The binder covers a surface of the bacterial type II toxin-antitoxin system mRNA interferase toxin (RelE/StbE family) where a strand near the N terminus meets a helical region, forming a hydrophobic patch bordered by polar and charged side chains. The binder is a nanobody (VHH) of 116 residues. All structures and binding effects described here are predicted by computation, and none is measured.

Target sequence: MPETWHAIVLRDPEKLLAKLPKDLRQRLGKAIDRLETDPHPPGSERLTGYDLYRLRVGDWRIIYRLEDDRLIVLVVEIGSRGGVYKSLAR

Starting nanobody: QLQLVESGGGLVQAGGSMRLSCAASGSIGFFPMGWHRQAPGKQRELVAAIEGDDTDYDDSVKGRFTISRDNTKNTVYLQMNSLKVEDTAVYYCARLTFADYSATYWGQGTQVTVSS

Structure prediction before any mutation:
């Protein structure tokens, strides 16, 4: 049987998503739904130097971490192409 | 894991009003949320859903029920007005998928009984 992951959206990306136009929010939401059934979908890549993944959704990026032992997809940031992401700051 | 806890159910006379609350143990502001109900001997049915500012209702409750949320309290509400005996059921709060509003997390339920 396929494993089901639990997506958790952190406060900062949740606030950003609440401000987006409805169509964009739904598109990103469906992408997050997909991460619950496949945490490595097409368009996702691991970020060099981080324990993070980046999923491309049109002009937008979902930054997430996987907790394999708990089957958790932790969405830590969402931003546009070329944006500055806090989760990648050192 | 996300936990959903309903409250506010009980006994009410037909024509009356009742507000249900659903407290979540984690942030729910992004995900679609819904209220389902299950009458004795019937299937559980989605009666109201909220996604962002958009709401959707089953025809049997339109104009009488209002779903809302307060993201600062991680709480979803169902305001039920003009209650009918047919509204008697166990009411469940659920977190829904964006794709088809299927429920991925359920509360324990709260009984609503409408007497004539």
């Amino acid at each position: 049987m396929p494993e089901t992951w639990h997506a958790i959206v952190l406060r900062d990306p949740e606030k950003l998503l609440a401000k987006l136009p409805k169509d964009l929010r739904q598109r990103l939401g469906k992408a997050i739904d997909r991460l619950e059934t496949d945490p490595h979908p097409p368009g996702s890549e691991r970020l060099t130097g981080y324990d993070l993944y980046r999923l491309r959704v049109g002009d937008w990026r979902i930054i997430y971490r996987l907790e394999d032992d708990r089957l958790i997809v932790l969405v830590v940031e969402i931003g546009s192409r070329g944006g500055v992401y806090k989760s990648l700051a050192r | 894991q996300l936990q959903l806890v309903e409250s506010g159910g009980g006994l009410v006379q037909a024509g009356g009003s009742m507000r249900l609350s659903c407290a979540a143990s984690g942030s729910i502001g992004f995900f679609p949320m819904g209220w389902h109900r299950q009458a004795p001997g019937k299937q559980r049915e989605l009666v109201a859903a909220i996604e962002g500012d958009d709401t959707d209702y089953d025809d049997s409750v339109k104009g009488r029920f209002t779903i809302s949320r307060d993201n600062t309290k991680n709480t979803v509400y169902l305001q039920m007005n003009s209650l009918k005996v047919e509204d008697t059921a166990v009411y469940y709060c659920a977190r829904l998928t964006f794709a088809d509003y299927s429920a991925t997390y359920w509360g324990q339920g709260t009984q609503v009984t409408v007497s004539s």

Numbering is sequential along each chain and follows no antibody scheme. In the starting model, F30 of the binder's CDR1 lies against target V9, L17, G29 and I32, and binder F31 rests on target A7 and V9. Target E14 forms hydrogen bonds with binder S27 and the backbone of binder G29 and F30. In CDR2, E51 hydrogen-bonds to target Q26, and D54 forms a salt bridge with target K22. In CDR3, R95 pairs with target E36 and bonds to the backbone of target A7, F98 covers target G29, K30 and D33, and Y105 meets target H6. The backbone of binder F98 and A99 also bonds to target D33. Each variant is made from the best design so far, the incumbent, and compared with it.

The variant F31W/T104K outperforms the starting design in silico. In CDR1, the larger ring of W31 keeps the contact with target A7 and exchanges target V9 for I32. In CDR3, T104 has no persistent partner, whereas K104 lies along target T4 and E36, hydrogen-bonds to T4 and the backbone of target W5, and forms a salt bridge with E36. Binder R95 gives up its bond to the target A7 backbone. This comparison alone cannot divide the credit between the mutations, and both are carried forward.

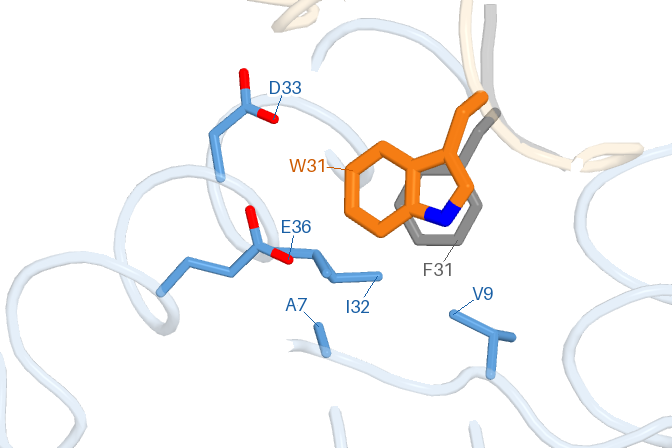
Binder mutation F31W, with the old side chain in gray, the new one in orange and target A7, V9, I32, D33 and E36 in blue. Each close-up shows one of several predicted models, with close polar atoms joined by dashes; some don't hold up in repeat predictions, and the text doesn't count them.

With the reversion K104T, predicted affinity decreases, and the incumbent stands. Threonine only grazes target E36, and the salt bridge and the bonds to target T4 and W5 disappear. Because W31 remains, this variant isolates a contribution from the lysine, probably owed to its reach and positive charge.

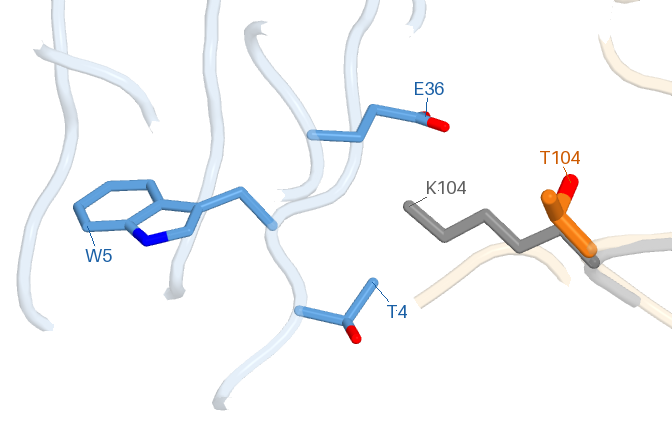
Binder mutation K104T with target T4, W5 and E36.

T97S, in CDR3, is disfavored by the calculation. Threonine and serine both make only marginal contact with target D33, so the local contacts do not explain the result. Elsewhere, binder K104 loses its hydrogen bond to target T4, which may mean that the branched threonine helps to hold the loop in shape.

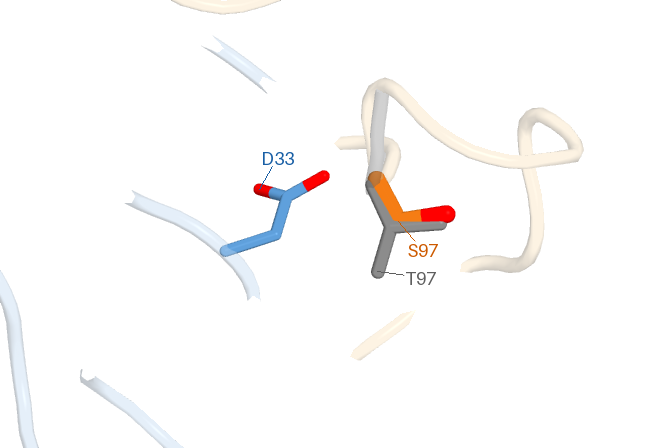
Binder mutation T97S beside target D33.

Computed binding goes down with K104N. Asparagine hydrogen-bonds to target E36 but, being short and neutral, replaces neither the salt bridge nor the bonds to target T4 and W5. Polarity alone appears insufficient at this position.

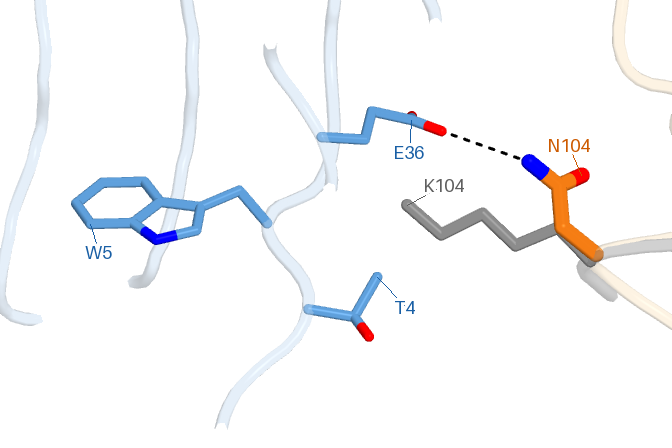
Binder mutation K104N with target T4, W5 and E36.

The CDR3 variant R95N/Y105N underperforms in silico. Neither asparagine keeps a lasting contact, so the R95 salt bridge to target E36 and the Y105 hydrogen bond to target H6 are gone. Binder K104 also loses its bonds to target T4 and W5 and its packing against E36. New contacts, from binder F30 to target E14 and from binder D54 to target R25, do not compensate. The cost of each mutation cannot be separated, and neither is kept.

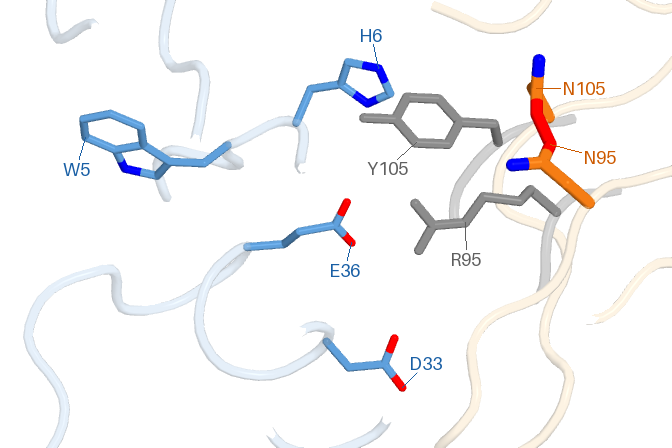
Binder mutations R95N/Y105N with target W5, H6, D33 and E36.

K104L gives a predicted loss. Leucine offers hydrocarbon, as the stem of lysine does, but it merely brushes target E36 and makes none of the polar contacts with target T4, W5 or E36. The terminal ammonium group is therefore the likely source of the lysine's advantage.

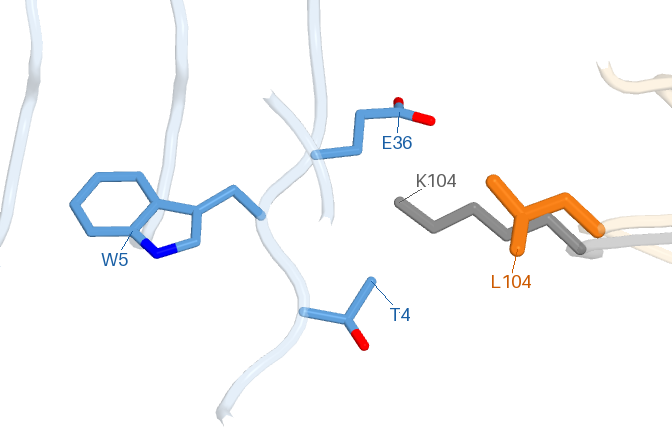
Binder mutation K104L with target T4, W5 and E36.

With R95K, predicted affinity decreases sharply. The incumbent's arginine forms a salt bridge with target E36, but the variant cannot be placed reliably on the target, so its contacts are unknown. Since the charge is conserved, the length of arginine or its flat guanidinium group, which can donate hydrogen bonds in several directions, may be what matters.

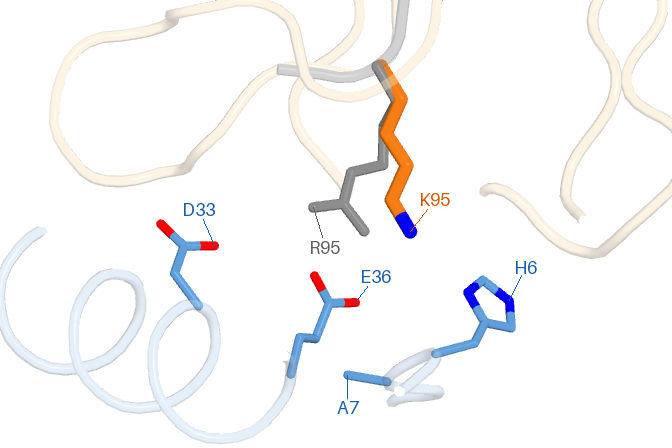
Binder mutation R95K with target H6, A7, D33 and E36.

The calculation disfavors F98S. In the incumbent, the phenyl ring spreads across target Q26, G29, K30 and D33. Serine keeps the backbone hydrogen bond to D33 but packs only against target G29. Binder Q1 and L2 pick up contacts, while hydrogen bonds from binder F30, E51 and Y105 are lost. A glycine leaves a shallow hollow on a helix, and a broad ring plausibly fills the one at target G29 better than serine can.

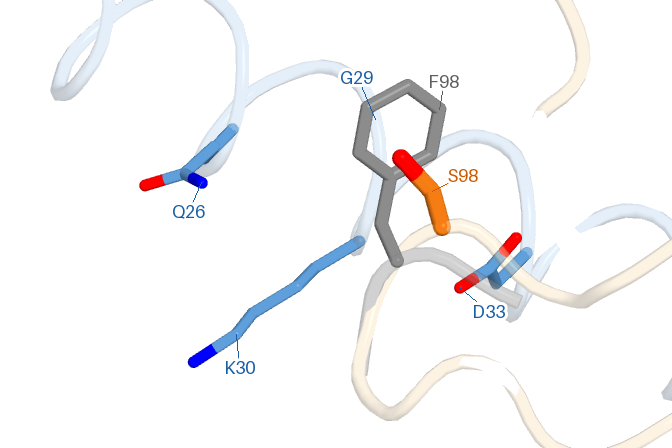
Binder mutation F98S with target Q26, G29, K30 and D33.

A99Q, in CDR3, brings a predicted gain and joins F31W/T104K in the incumbent. Alanine and glutamine make the same backbone hydrogen bond to target D33, and the longer side chain finds no new steady partner. The contacts at this position leave the improvement unexplained.

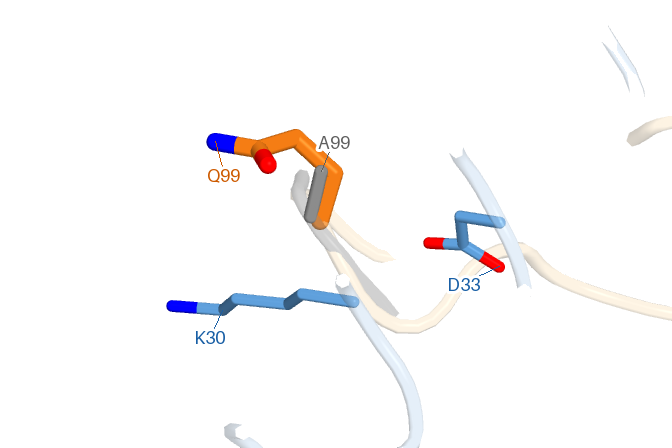
Binder mutation A99Q with target K30 and D33.

E51S/K104Q underperforms the new incumbent by a wide margin in silico. In that incumbent, binder E51 forms a salt bridge with target R25, as well as bonding to and packing against target Q26. Serine retains only a glancing contact with R25. Binder Q104 hydrogen-bonds to target E36 but lacks the lysine's salt bridge and its bonds to target T4 and W5. Packing of binder F30 on target V9 and of binder W31 on target E36 also lapses. Removing charge pairs on both sides of the site may account for the size of the effect.

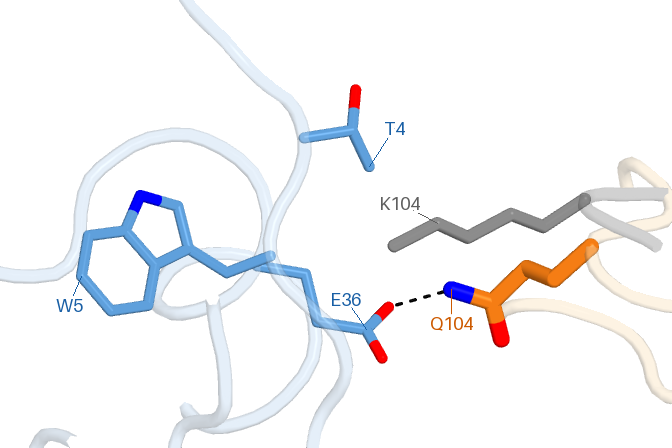
Binder mutation K104Q with target T4, W5 and E36.

Computed binding goes down steeply with F98E. Glutamate keeps the backbone bond to target D33, still touches target G29 and D33, and gains a salt bridge with target R25, but it no longer covers target Q26 or K30. Binder Q1 gains backbone contacts, while binder E51 parts from target Q26 and binder D54 stops packing against target K22. The new salt bridge probably cannot repay the loss of the ring and the placement of a negative charge near target D33.

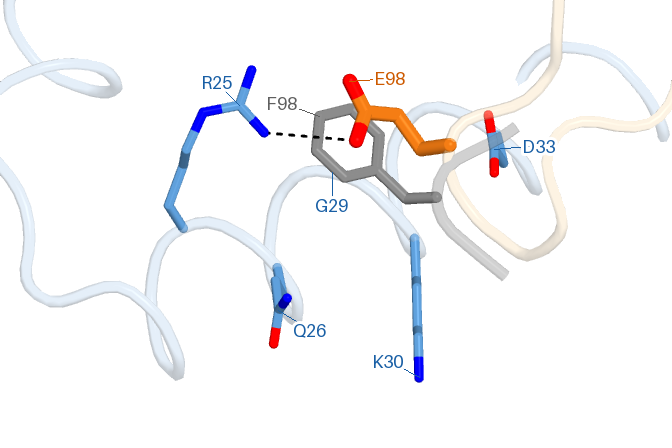
Binder mutation F98E with target R25, Q26, G29, K30 and D33.

F98A/Y105H produces a large predicted loss. It removes the ring that covers the target helix from Q26 to D33 and replaces the tyrosine that rests on and bonds to target H6. No dependable model of the complex emerges. The result agrees with the other substitutions of F98, although a share may belong to Y105H.

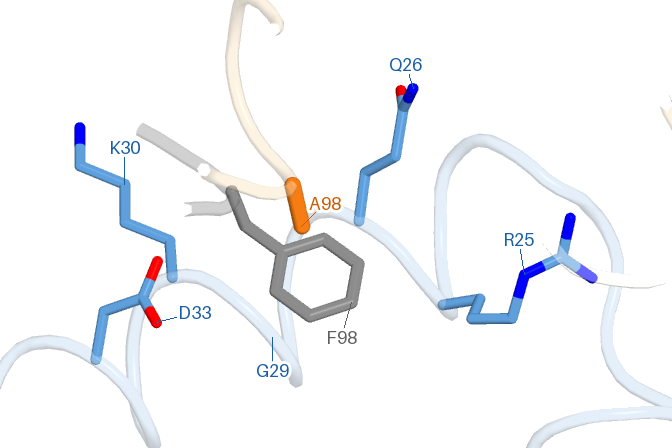
Binder mutation F98A with target R25, Q26, G29, K30 and D33.

F30N, in CDR1, is strongly disfavored by the calculation. The phenylalanine sits among target V9, L17, G29 and I32, with its backbone bonded to target E14. With asparagine, the binder's position on the target becomes uncertain. A small polar amide is presumably a poor match for this hydrophobic patch.

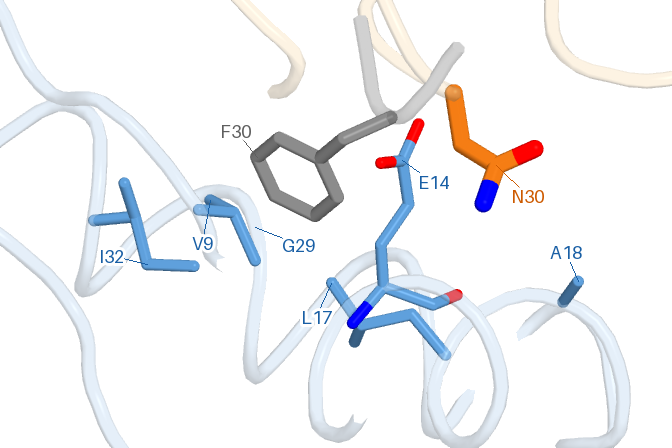
Binder mutation F30N with target V9, E14, L17, A18, G29 and I32.

With F30L, predicted affinity decreases greatly. Leucine touches target L17 and A18 but loses target V9, G29 and I32, together with the backbone bond to target E14. Other contacts rearrange: binder G29 bonds to target E14 and binder W31 shifts from target E36 to V9, while binder E51 loses target R25 and binder F98 loses target Q26. Taken with F30N, this suggests that the patch needs the size and flat shape of an aromatic ring as well as hydrophobicity.

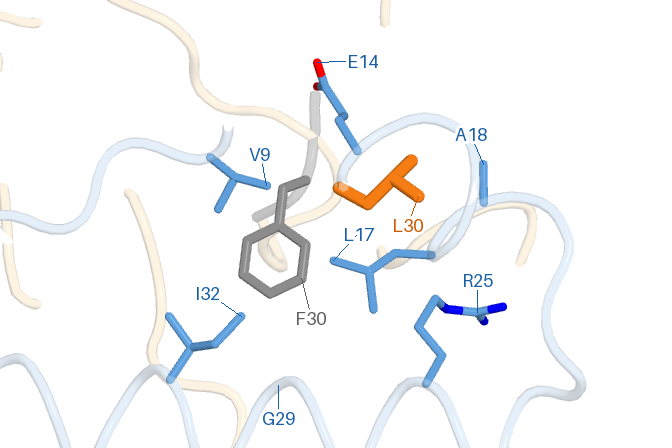
Binder mutation F30L with target V9, E14, L17, A18, R25, G29 and I32.

E51G underperforms in silico. Without the carboxylate side chain, this CDR2 position loses its salt bridge to target R25 and its contacts with target Q26. A new backbone bond from binder G29 to target E14 does not make up the difference. The glutamate thus appears useful in its own right, although the flexibility of glycine could add to the cost.

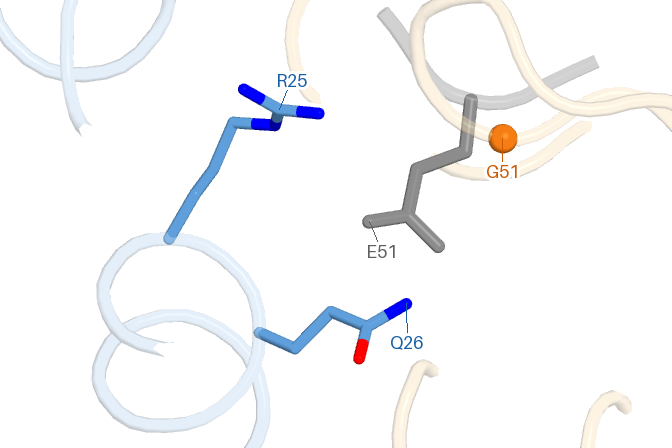
Binder mutation E51G with target R25 and Q26.

With S27Q, in CDR1, computed binding goes up, and the mutation enters the incumbent. Glutamine preserves the serine's hydrogen bond to target E14 and adds one to the backbone of target V9. Its longer side chain seems able to link the target's strand and helix, which may explain the gain. Binder F30 now also packs against target E14, while binder F98 loses touch with target Q26.

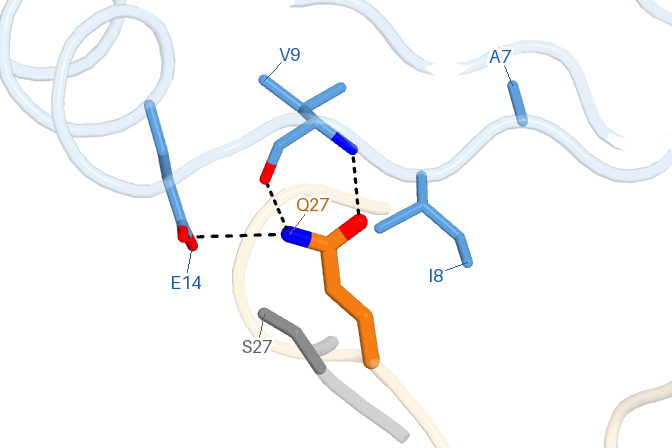
Binder mutation S27Q with target A7, I8, V9 and E14.

Q27W leads to a large predicted loss, so glutamine stays. Tryptophan leans on target E14 but bonds to neither E14 nor the target V9 backbone, and binder F30 no longer packs against E14. Across serine, glutamine and tryptophan, this position appears to reward well-placed hydrogen bonds over bulk.

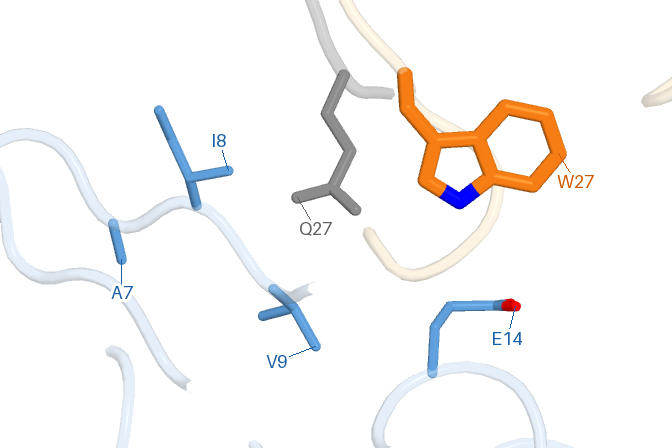
Binder mutation Q27W with target A7, I8, V9 and E14.

The best design overall carries S27Q/F31W/A99Q/T104K. The calculation favors it strongly over the starting nanobody, and its interface is modelled with confidence.

Final nanobody: QLQLVESGGGLVQAGGSMRLSCAASGQIGFWPMGWHRQAPGKQRELVAAIEGDDTDYDDSVKGRFTISRDNTKNTVYLQMNSLKVEDTAVYYCARLTFQDYSAKYWGQGTQVTVSS

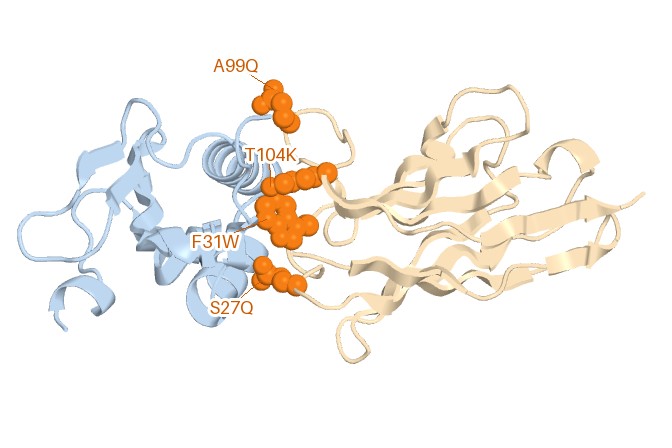
The whole final complex, with the target in pale blue, the binder in pale orange and the side chains that differ from the start as orange spheres.

Against this target, the predictions favor an aromatic core surrounded by polar side chains of suitable length and charge. The core is binder F30 on target V9, L17 and I32, and binder F98 over target G29, K30 and D33. Around it, the calculation prefers binder R95 and K104 at target E36, with the lysine also reaching target T4 and W5. It likewise prefers binder E51 beside target R25 and Q26, and binder Q27 between target E14 and the V9 backbone. Binder W31 and Y105 belong to the modelled interface, but their individual effects are not isolated, and the pairing of binder D54 with target K22 is untested. Binder T97 and Q99 are preferred for reasons their contacts do not reveal. The changes to avoid, according to the predictions, are loss of the ring at binder position 30 or 98, an acid at 98, a neutral residue at 104, removal of the carboxylate at 51 and a bulky aromatic at 27. Even replacements that look conservative, such as F30L and R95K, carry a large predicted cost.